# Side-chain substitutions in a nanobody against a YlbF family regulator

The target is a YlbF family regulator from Sharpea, possibly a single domain of the protein. Its site is mostly helical and is formed by two stretches, one running through the middle of the chain and one nearer the C-terminus.

Target sequence: MRKILARWSKSRLRILRHGHLKVSRLPNTKEIALKLNQALLAEEAVKAFQHYEALIKEHKELAQSEKQIKLLQQDLLQAKVHDDDNYESLNKQYHEAYEAFTNHPLVVNYLQLKEEVNDLLLEVEAIINNGLAIDIDL

Starting nanobody (VHH) sequence: EVQLVESGGGQVETGGSLRLSCQASGSTDSIEMMAWFRQRPGKEREFVATILDPIGYPTYGSSVKGRFTISRDNAKSTVYLQMNSLKPEDTAVYYCYALSKDDESWGQGTQVTVSS

Backbone model:
Amino acid sequence: MRKILARWSKSRLRILRHGHLKVSRLPNTKEIALKLNQALLAEEAVKAFQHYEALIKEHKELAQSEKQIKLLQQDLLQAKVHDDDNYESLNKQYHEAYEAFTNHPLVVNYLQLKEEVNDLLLEVEAIINNGLAIDIDL
Amino acid sequence: EVQLVESGGGQVETGGSLRLSCQASGSTDSIEMMAWFRQRPGKEREFVATILDPIGYPTYGSSVKGRFTISRDNAKSTVYLQMNSLKPEDTAVYYCYALSKDDESWGQGTQVTVSS
């Protein structure tokens, strides 16, 4: 995205500069992009996503559960490598811990809002790409 | 420290509506989010809807989006779940949930039964 815009703008600016025009950068485009970013940060979904992220970071029980899942994963890998008889028991413990973590109310909502924010960003990208569409046979 | 009492469950025909209530008591000023979960027969508990404090932002599970609406009263101590266009698949025990810092509270559950 950014490289395409910069390349296209650079090509157009070279043509204009042949007539001795001074061009150093594209401050209008940068200013509009910063205003877009500020508008995105003002969206209620983005604010909610940031709030859930803060709640998860401060949630001690979830942090401990995540550490436990990582340790179980390491133990499961070692049991697999060494053909350990307790592999199935570790695999069950790992999956139960993983399901409990991903079904925790904070985690469920964080992941759902992350998807909503990503969808918002993809919509913005699609609008920009549609406006820059050049008739190219693919 | 937070106690949750659900009400409003019952039996309804397919296409019908029900309104669930969850009243919180105790240290309600410390509640950061309230949610509804449900457990269908033979299934694990699943997410239904959440309302995030203090923002008031609602989120919904994909199977109920557009049919269910979560809301709360002005004092933020009671949360409602308006369930419209009910289907037999919505038959479950519905649980209220509240998060206060690291303190989690669950209600006892209320049965919703949707007949064909």
């Amino acid at each position: 995205m950014r490289k395409i815009l910069a390349r296209w703008s650079k090509s157009r600016l070279r043509i204009l500069r042949h007539g001795h025009l001074k061009v150093s950068r594209l401050p209008n485009t940068k200013e509009i992009a910063l205003k877009l970013n500020q508008a995105l940060l003002a969206e209620e979904a983005v604010k909610a996503f940031q709030h859930y992220e803060a709640l998860i970071k401060e949630h001690k029980e979830l942090a401990q559960s995540e550490k436990q899942i990582k340790l179980l994963q390491q133990d499961l890998l070692q049991a697999k490598v060494h053909d350990d008889d307790n592999y199935e028991s570790l695999n069950k413990q790992y999956h139960e811990a993983y399901e409990a973590f991903t079904n925790h109310p904070l985690v469920v909502n964080y992941l759902q809002l992350k998807e909503e924010v990503n969808d918002l960003l993809l919509e913005v990208e699609a609008i920009i790409n549609n406006g820059l569409a050049i008739d190219i046979d693919l | 420290e937070v106690q949750l009492v659900e009400s409003g469950g019952g039996q309804v025909e397919t296409g019908g509506s029900l309104r669930l209530s969850c009243q919180a008591s105790g240290s309600t000023d410390s509640i950061e989010m309230m949610a509804w979960f449900r457990q269908r027969p033979g299934k694990e508990r699943e997410f239904v809807a959440t309302i995030l404090d203090p923002i008031g932002y609602p989120t919904y599970g994909s199977s109920v989006k557009g049919r269910f609406t979560i809301s709360r009263d002005n004092a933020k101590s009671t949360v409602y779940l308006q369930m419209n266009s009910l289907k037999p698949e919505d038959t479950a025990v519905y649980y209220c949930y509240a998060l206060s810092k690291d303190d989690e509270s669950w209600g006892q559950g209320t049965q919703v039964t949707v007949s064909s």

Residues are numbered sequentially along each chain, not by an antibody scheme, and all substitutions are in the binder. The site spans target E44 to E61 and N103 to E116. All structures and binding effects here are model predictions, and experiments might show otherwise.

Design 1. M34V+D53Q+L99Y+E104D is predicted to strengthen binding to the target. In CDR3, binder L99 touches only target L106, whereas the larger Y99 also reaches target H59. Shortening binder E104 gives up a hydrogen bond to target H104 but eases a close approach to the like-charged target E61. Binder Q53 loses a backbone hydrogen bond to target H51, and position 34 has no steady contact in either form. The added ring and reduced repulsion are plausible causes, though neither is isolated. All four substitutions are carried forward.

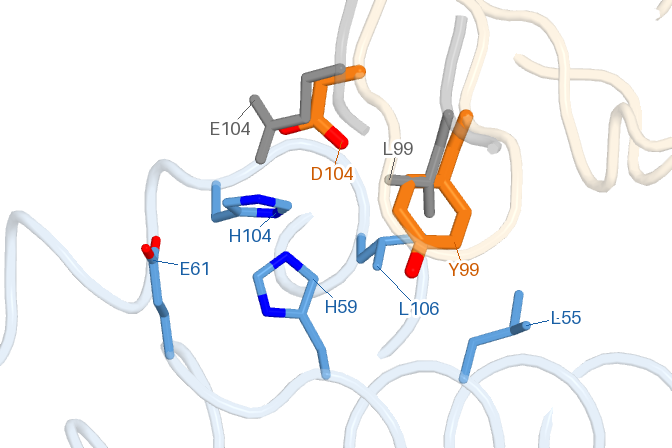
Binder L99Y and E104D beside target L55, H59, E61, H104 and L106, with old side chains in gray, new ones in orange and target residues in blue. Only one of the repeated predictions is pictured each time, with dashes for its possible hydrogen bonds; some don't hold up in repeat predictions, and the text doesn't count them.

Design 2. The binder bearing E32D+Y97F+Y99D+D104V is predicted to engage the target far less tightly than the best design so far. No reliable pose emerges, so only the former contacts are known: binder E32 against target L55, Y97 against target P105, and Y99 against target H59 and L106. Replacing the Y99 ring with a short, charged side chain beside a leucine is a likely cost, but the other substitutions may contribute.

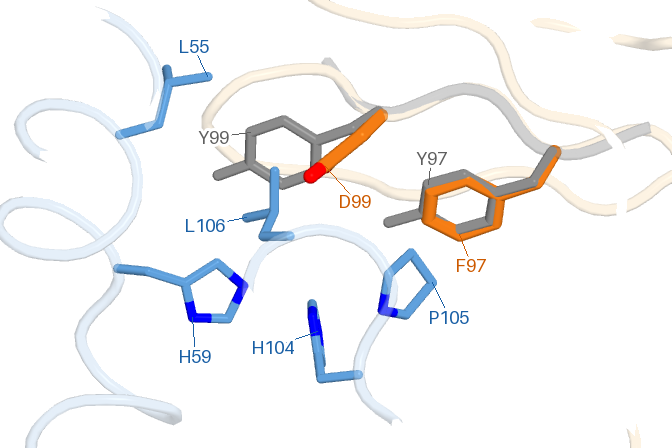
Binder Y99D and Y97F near target L55, H59, H104, P105 and L106.

Design 3. Relative to the best design so far, P54H+Y99L gives a much poorer predicted binder. Leucine at binder 99 keeps target L106 but no longer reaches target H59. In CDR2, binder H54 lies against target H51 as the proline did, while neighboring I55 loses target K47. Both the missing ring and a disturbed CDR2 could matter, and a new hydrogen bond from binder D104 to target H59 does not compensate.

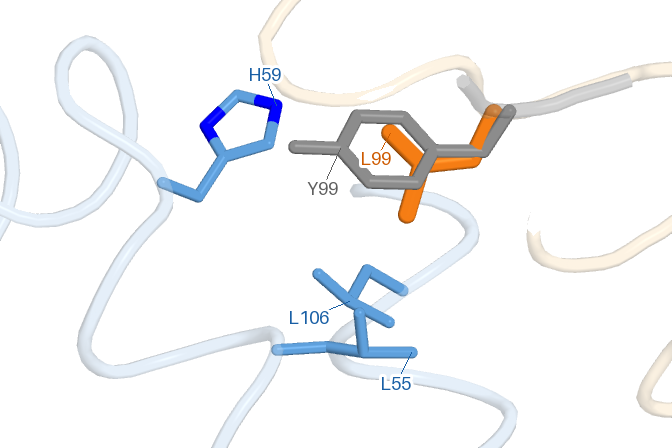
Binder Y99L with target L55, H59 and L106.

Design 4. E32T+Q53I+P54A+I55L leaves predicted binding about unchanged. Binder T32 still rests on target L55, binder L55 keeps the isoleucine's contacts with target K47 and A48, and position 53 stays clear of the target. Binder A54 lets go of target H51, while small gains appear elsewhere, including binder Y99 against target L55. These positions seem fairly tolerant, although opposing effects could cancel. The substitutions are not kept.

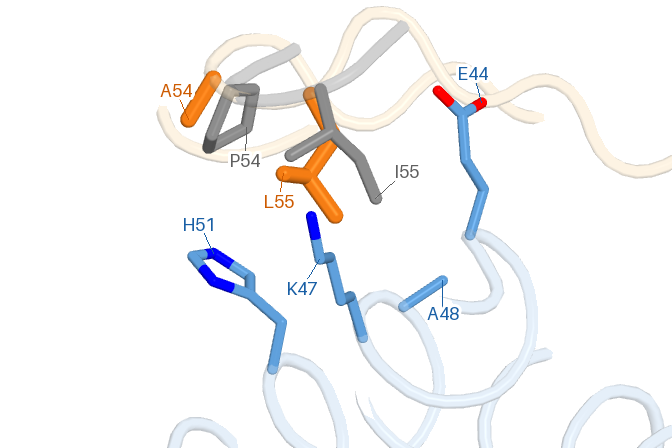
Binder I55L and P54A near target E44, K47, A48 and H51.

Design 5. With Y57F+T59L+Y99W+D104Q, the binder is expected to hold the target less tightly than the best design so far. Binder F57 keeps the tyrosine's contacts with target E44, A45, A48 and L113 but has no hydroxyl to bond to target E116. Binder L59 adds contact with that glutamate, W99 spreads onto target Y52 and L55, and Q104 remains marginal. Meanwhile, binder L52 and P54 both lose target H51. The extra bulk may displace CDR2, so wider contact in one place need not improve the overall fit.

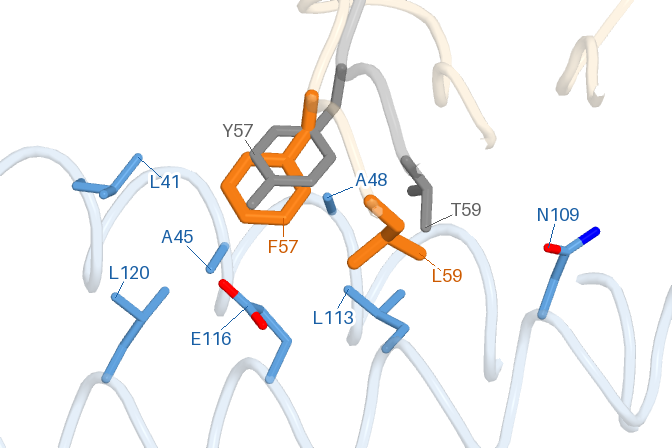
Binder Y57F and T59L among target L41, A45, A48, N109, L113, E116 and L120.

Design 6. Y99I+D104Q makes the nanobody a far poorer binder in the prediction, with no dependable pose. In the best design so far, binder D104 only grazes target H104, whereas Y99 spans target H59 and L106. A shorter, branched isoleucine probably cannot cover that span, although the effect of Q104 is not separated.

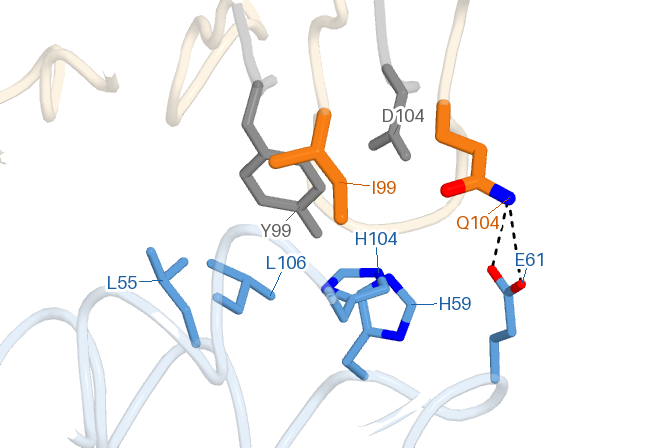
Binder Y99I and D104Q near target L55, H59, E61, H104 and L106.

Design 7. E32D+P54A has essentially no effect on predicted binding. Binder D32, in CDR1, still meets target L55, and A54 retains only a slight touch on target H51. As in design 4, the proline appears dispensable and position 32 accepts a shorter polar residue. Neither substitution is retained.

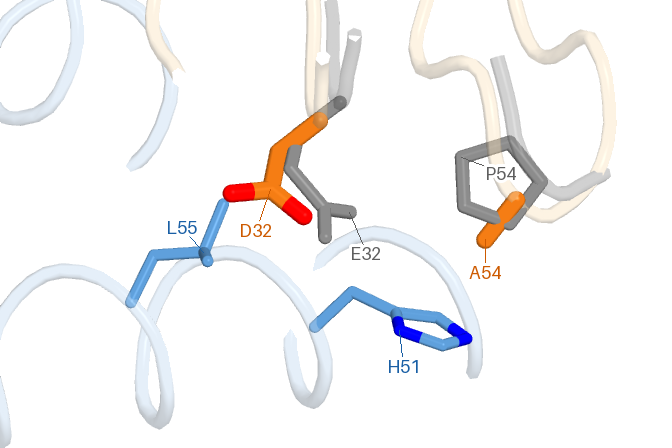
Binder E32D and P54A with target H51 and L55.

Design 8. The binder carrying P54A+Y99T is modelled as engaging the target less tightly than the best design so far. Binder A54 touches target H51, and T99 keeps target L106 while hydrogen bonding to target H59 instead of lying against it. Because P54A is tolerated in designs 4 and 7, Y99T is the likelier cause. A small polar residue seems not to replace the ring's surface, even with a new salt bridge from binder D102 to target K60.

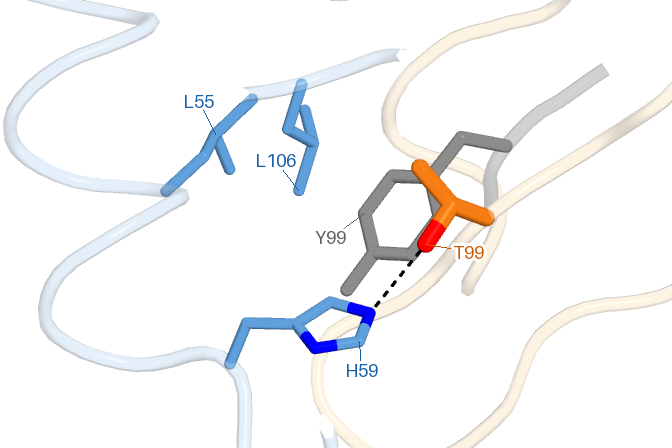
Binder Y99T beside target L55, H59 and L106.

Design 9. Compared with the best design so far, Y57L+Y99R yields a far poorer predicted binder that has no well-defined pose. Both anchoring tyrosines are removed together. Binder Y57 covers target E44, A45, A48 and L113 and bonds to target E116, a combination that leucine cannot supply. Arginine at binder 99 would bring a charge next to target L106. Either change could account for the loss.

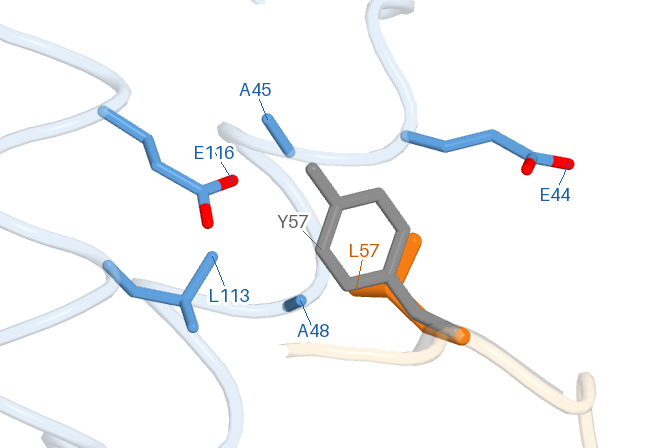
Binder Y57L, laid onto the earlier design's pose, with target E44, A45, A48, L113 and E116.

Design 10. T50H+T59F sharply weakens predicted binding, and the complex cannot be placed with confidence. Binder T50 hydrogen bonds to target N109, and T59 sits against target Q112 and L113. Both small CDR2 residues lie close against one target helix, where rings would probably crowd the interface.

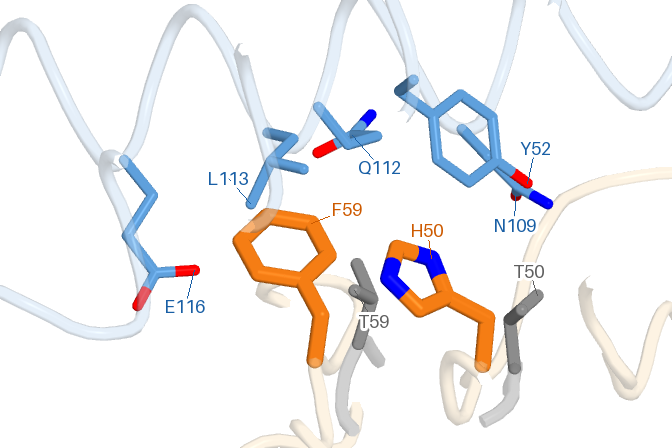
Binder T59F and T50H near target Y52, N109, Q112, L113 and E116.

Design 11. The binder with M33L+Y57L+Y97N is computed to engage the target far less tightly than the best design so far, again without a settled pose. The substitutions alter binder M33, which touches target Y52, and remove the rings of binder Y57 and Y97. Asparagine is a poor stand-in for an aromatic face against target P105, but Y57L recurs from design 9 and the effects cannot be separated.

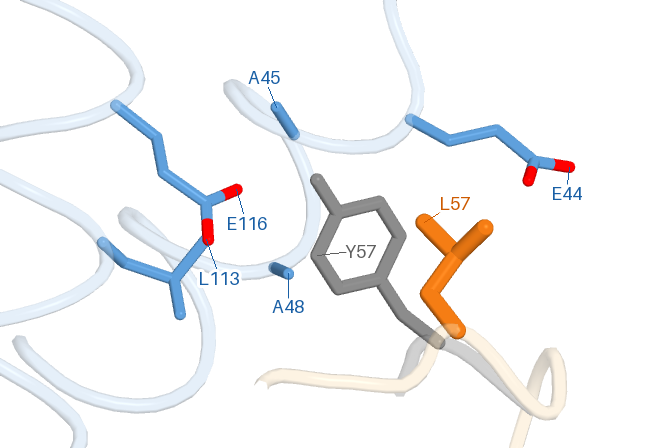
Binder Y57L, superimposed on the earlier design's pose, near target E44, A45, A48, L113 and E116.

Design 12. Relative to the best design so far, L52V+P54A+Y97I makes a much poorer predicted binder, for which no trustworthy pose is found. Binder L52 normally reaches target A48, H51 and Y52, and valine may be too short to do so. Isoleucine at binder 97 removes the ring from target P105. Since P54A is tolerated elsewhere, these two substitutions are the likelier causes.

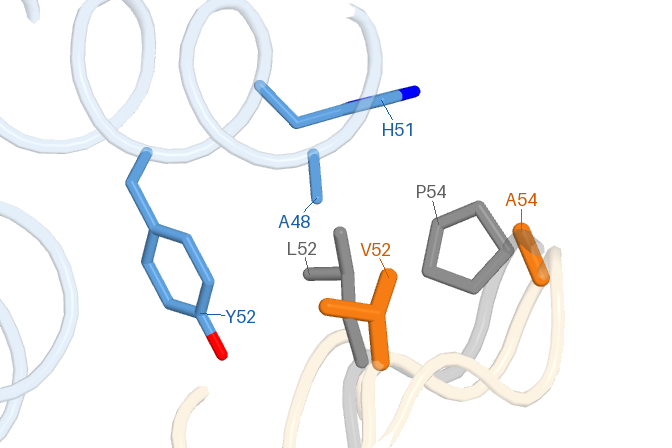
Binder L52V and P54A, placed on the earlier design's pose, with target A48, H51 and Y52.

Design 13. I55L+K101G+D102G strengthens predicted binding. Binder L55 keeps target K47 and A48, and positions 101 and 102 have no steady contact before or after. Elsewhere, binder M33 gains target L106, Y99 gains target L55, and D104 bonds to target H59. The same gains accompany I55L in design 4 without benefit, so contacts alone do not explain the result. The glycines may let CDR3 settle more favorably. All three substitutions are carried forward.

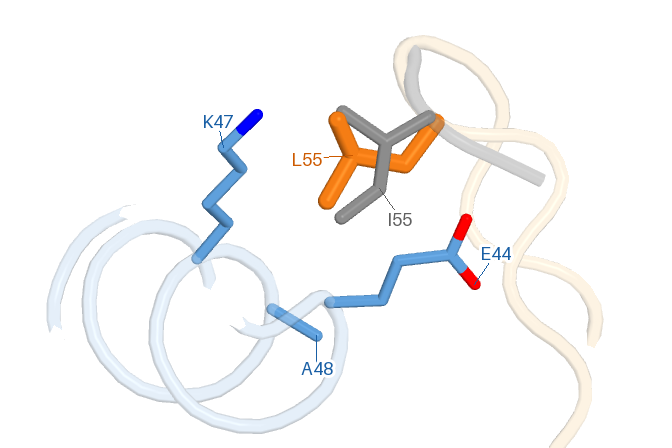
Binder I55L beside target E44, K47 and A48.

Design 14. The binder bearing E32I+P54T+Y57F is predicted to bind less tightly than the best design so far. Binder E32 now has a hydrogen bond to target H51, which isoleucine loses while keeping target L55. Binder T54 forms its own bond to that histidine. Binder F57 again preserves the ring contacts but loses the bond to target E116. Both designs containing Y57F fare worse, which suggests, without isolating it, that the hydroxyl matters.

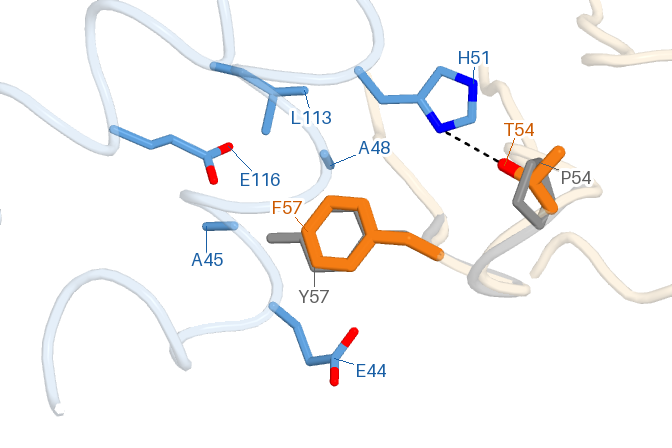
Binder Y57F and P54T with target E44, A45, A48, H51, L113 and E116.

Design 15. Against the best design so far, Q53I+D103K makes the nanobody a better predicted binder. Neither position has a steady target contact before or after, so direct contacts offer no explanation. Reversing the charge at binder 103 may suit a loop near acidic target residues such as E61, or I53 may influence the shape of CDR2. Both substitutions are carried forward.

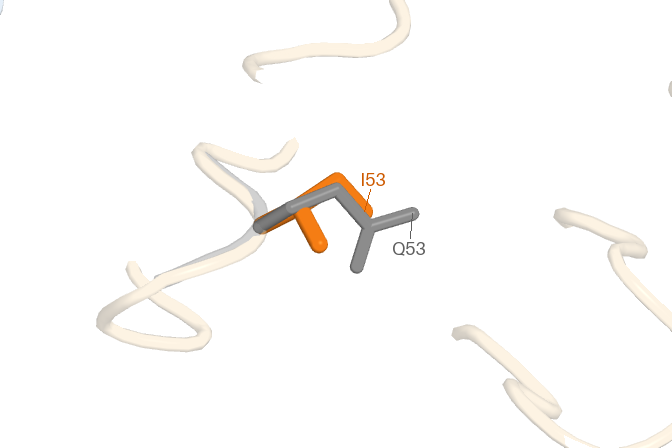
Binder Q53I, with no target residue close enough to be drawn.

Design 16. Y57L+D104Q greatly weakens predicted binding and leaves the pose unresolved. Besides removing the binder Y57 ring and hydroxyl, it replaces D104, which by now hydrogen bonds to target H59 and H104. Glutamine would remove the repulsion from target E61 but may be too long to keep those bonds. Every design with Y57L loses its pose, though this substitution is never tested alone.

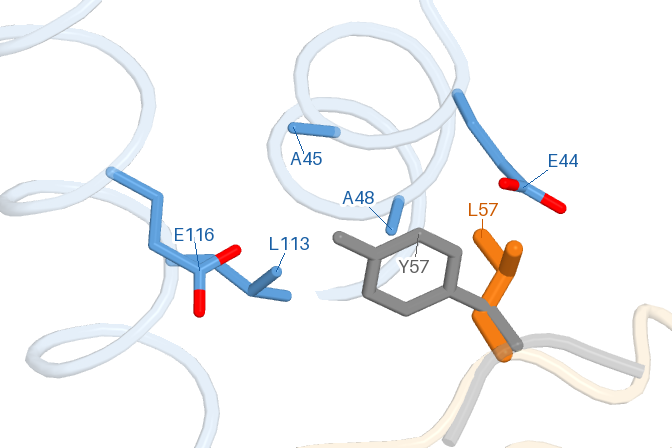
Binder Y57L near target E44, A45, A48, L113 and E116.

Design 17. The binder carrying E32T+K103R is expected to engage the target about as tightly as the best design so far. Binder T32 keeps target L55 but loses the hydrogen bond to target H51, while Y99 gains one to target E58. Binder R103 preserves the positive charge and, like lysine, makes no steady contact. The bond from position 32 thus appears minor or replaceable. The substitutions are not kept.

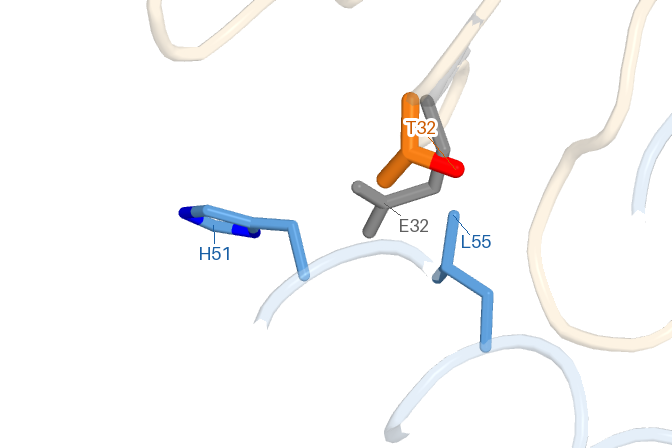
Binder E32T with target H51 and L55.

The best design overall is design 15, which carries M34V+D53I+I55L+L99Y+K101G+D102G+D103K+E104D relative to the start. It is predicted to bind far better than the starting nanobody, and its modelled interface is moderately confident.

Final sequence: EVQLVESGGGQVETGGSLRLSCQASGSTDSIEMVAWFRQRPGKEREFVATILIPLGYPTYGSSVKGRFTISRDNAKSTVYLQMNSLKPEDTAVYYCYAYSGGKDSWGQGTQVTVSS

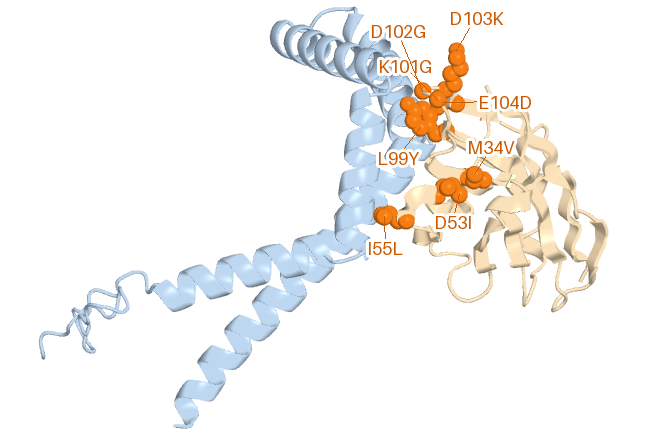
The whole final complex, with the target in pale blue, the binder in pale orange and side chains that differ from the start as orange spheres.

The predictions favor a binder that lays two tyrosines on this helical surface. Binder Y57 covers target E44, A45, A48 and L113 while bonding to E116, and binder Y99 spans target L55, H59 and L106. Between them, the favored arrangement has leucine at binder 52 against target A48, H51 and Y52, and small threonines at binder 50 and 59 against target N109 and Q112. An aromatic binder Y97 rests on target P105, supported by the unvaried framework residues F37 and W106. A short aspartate at binder 104 suits target H59 and H104, and the preceding loop is favored with glycines and a positive residue in place of its acidic ones. Binder positions 32, 53, 54 and 55 allow some latitude.

The predictions argue against removing the ring or hydroxyl at binder 57, replacing the tyrosine at 99 with a non-aromatic residue, putting rings at 50 and 59, or shrinking 52 and 97. Because every design changes several residues together, these preferences are inferences from combined substitutions.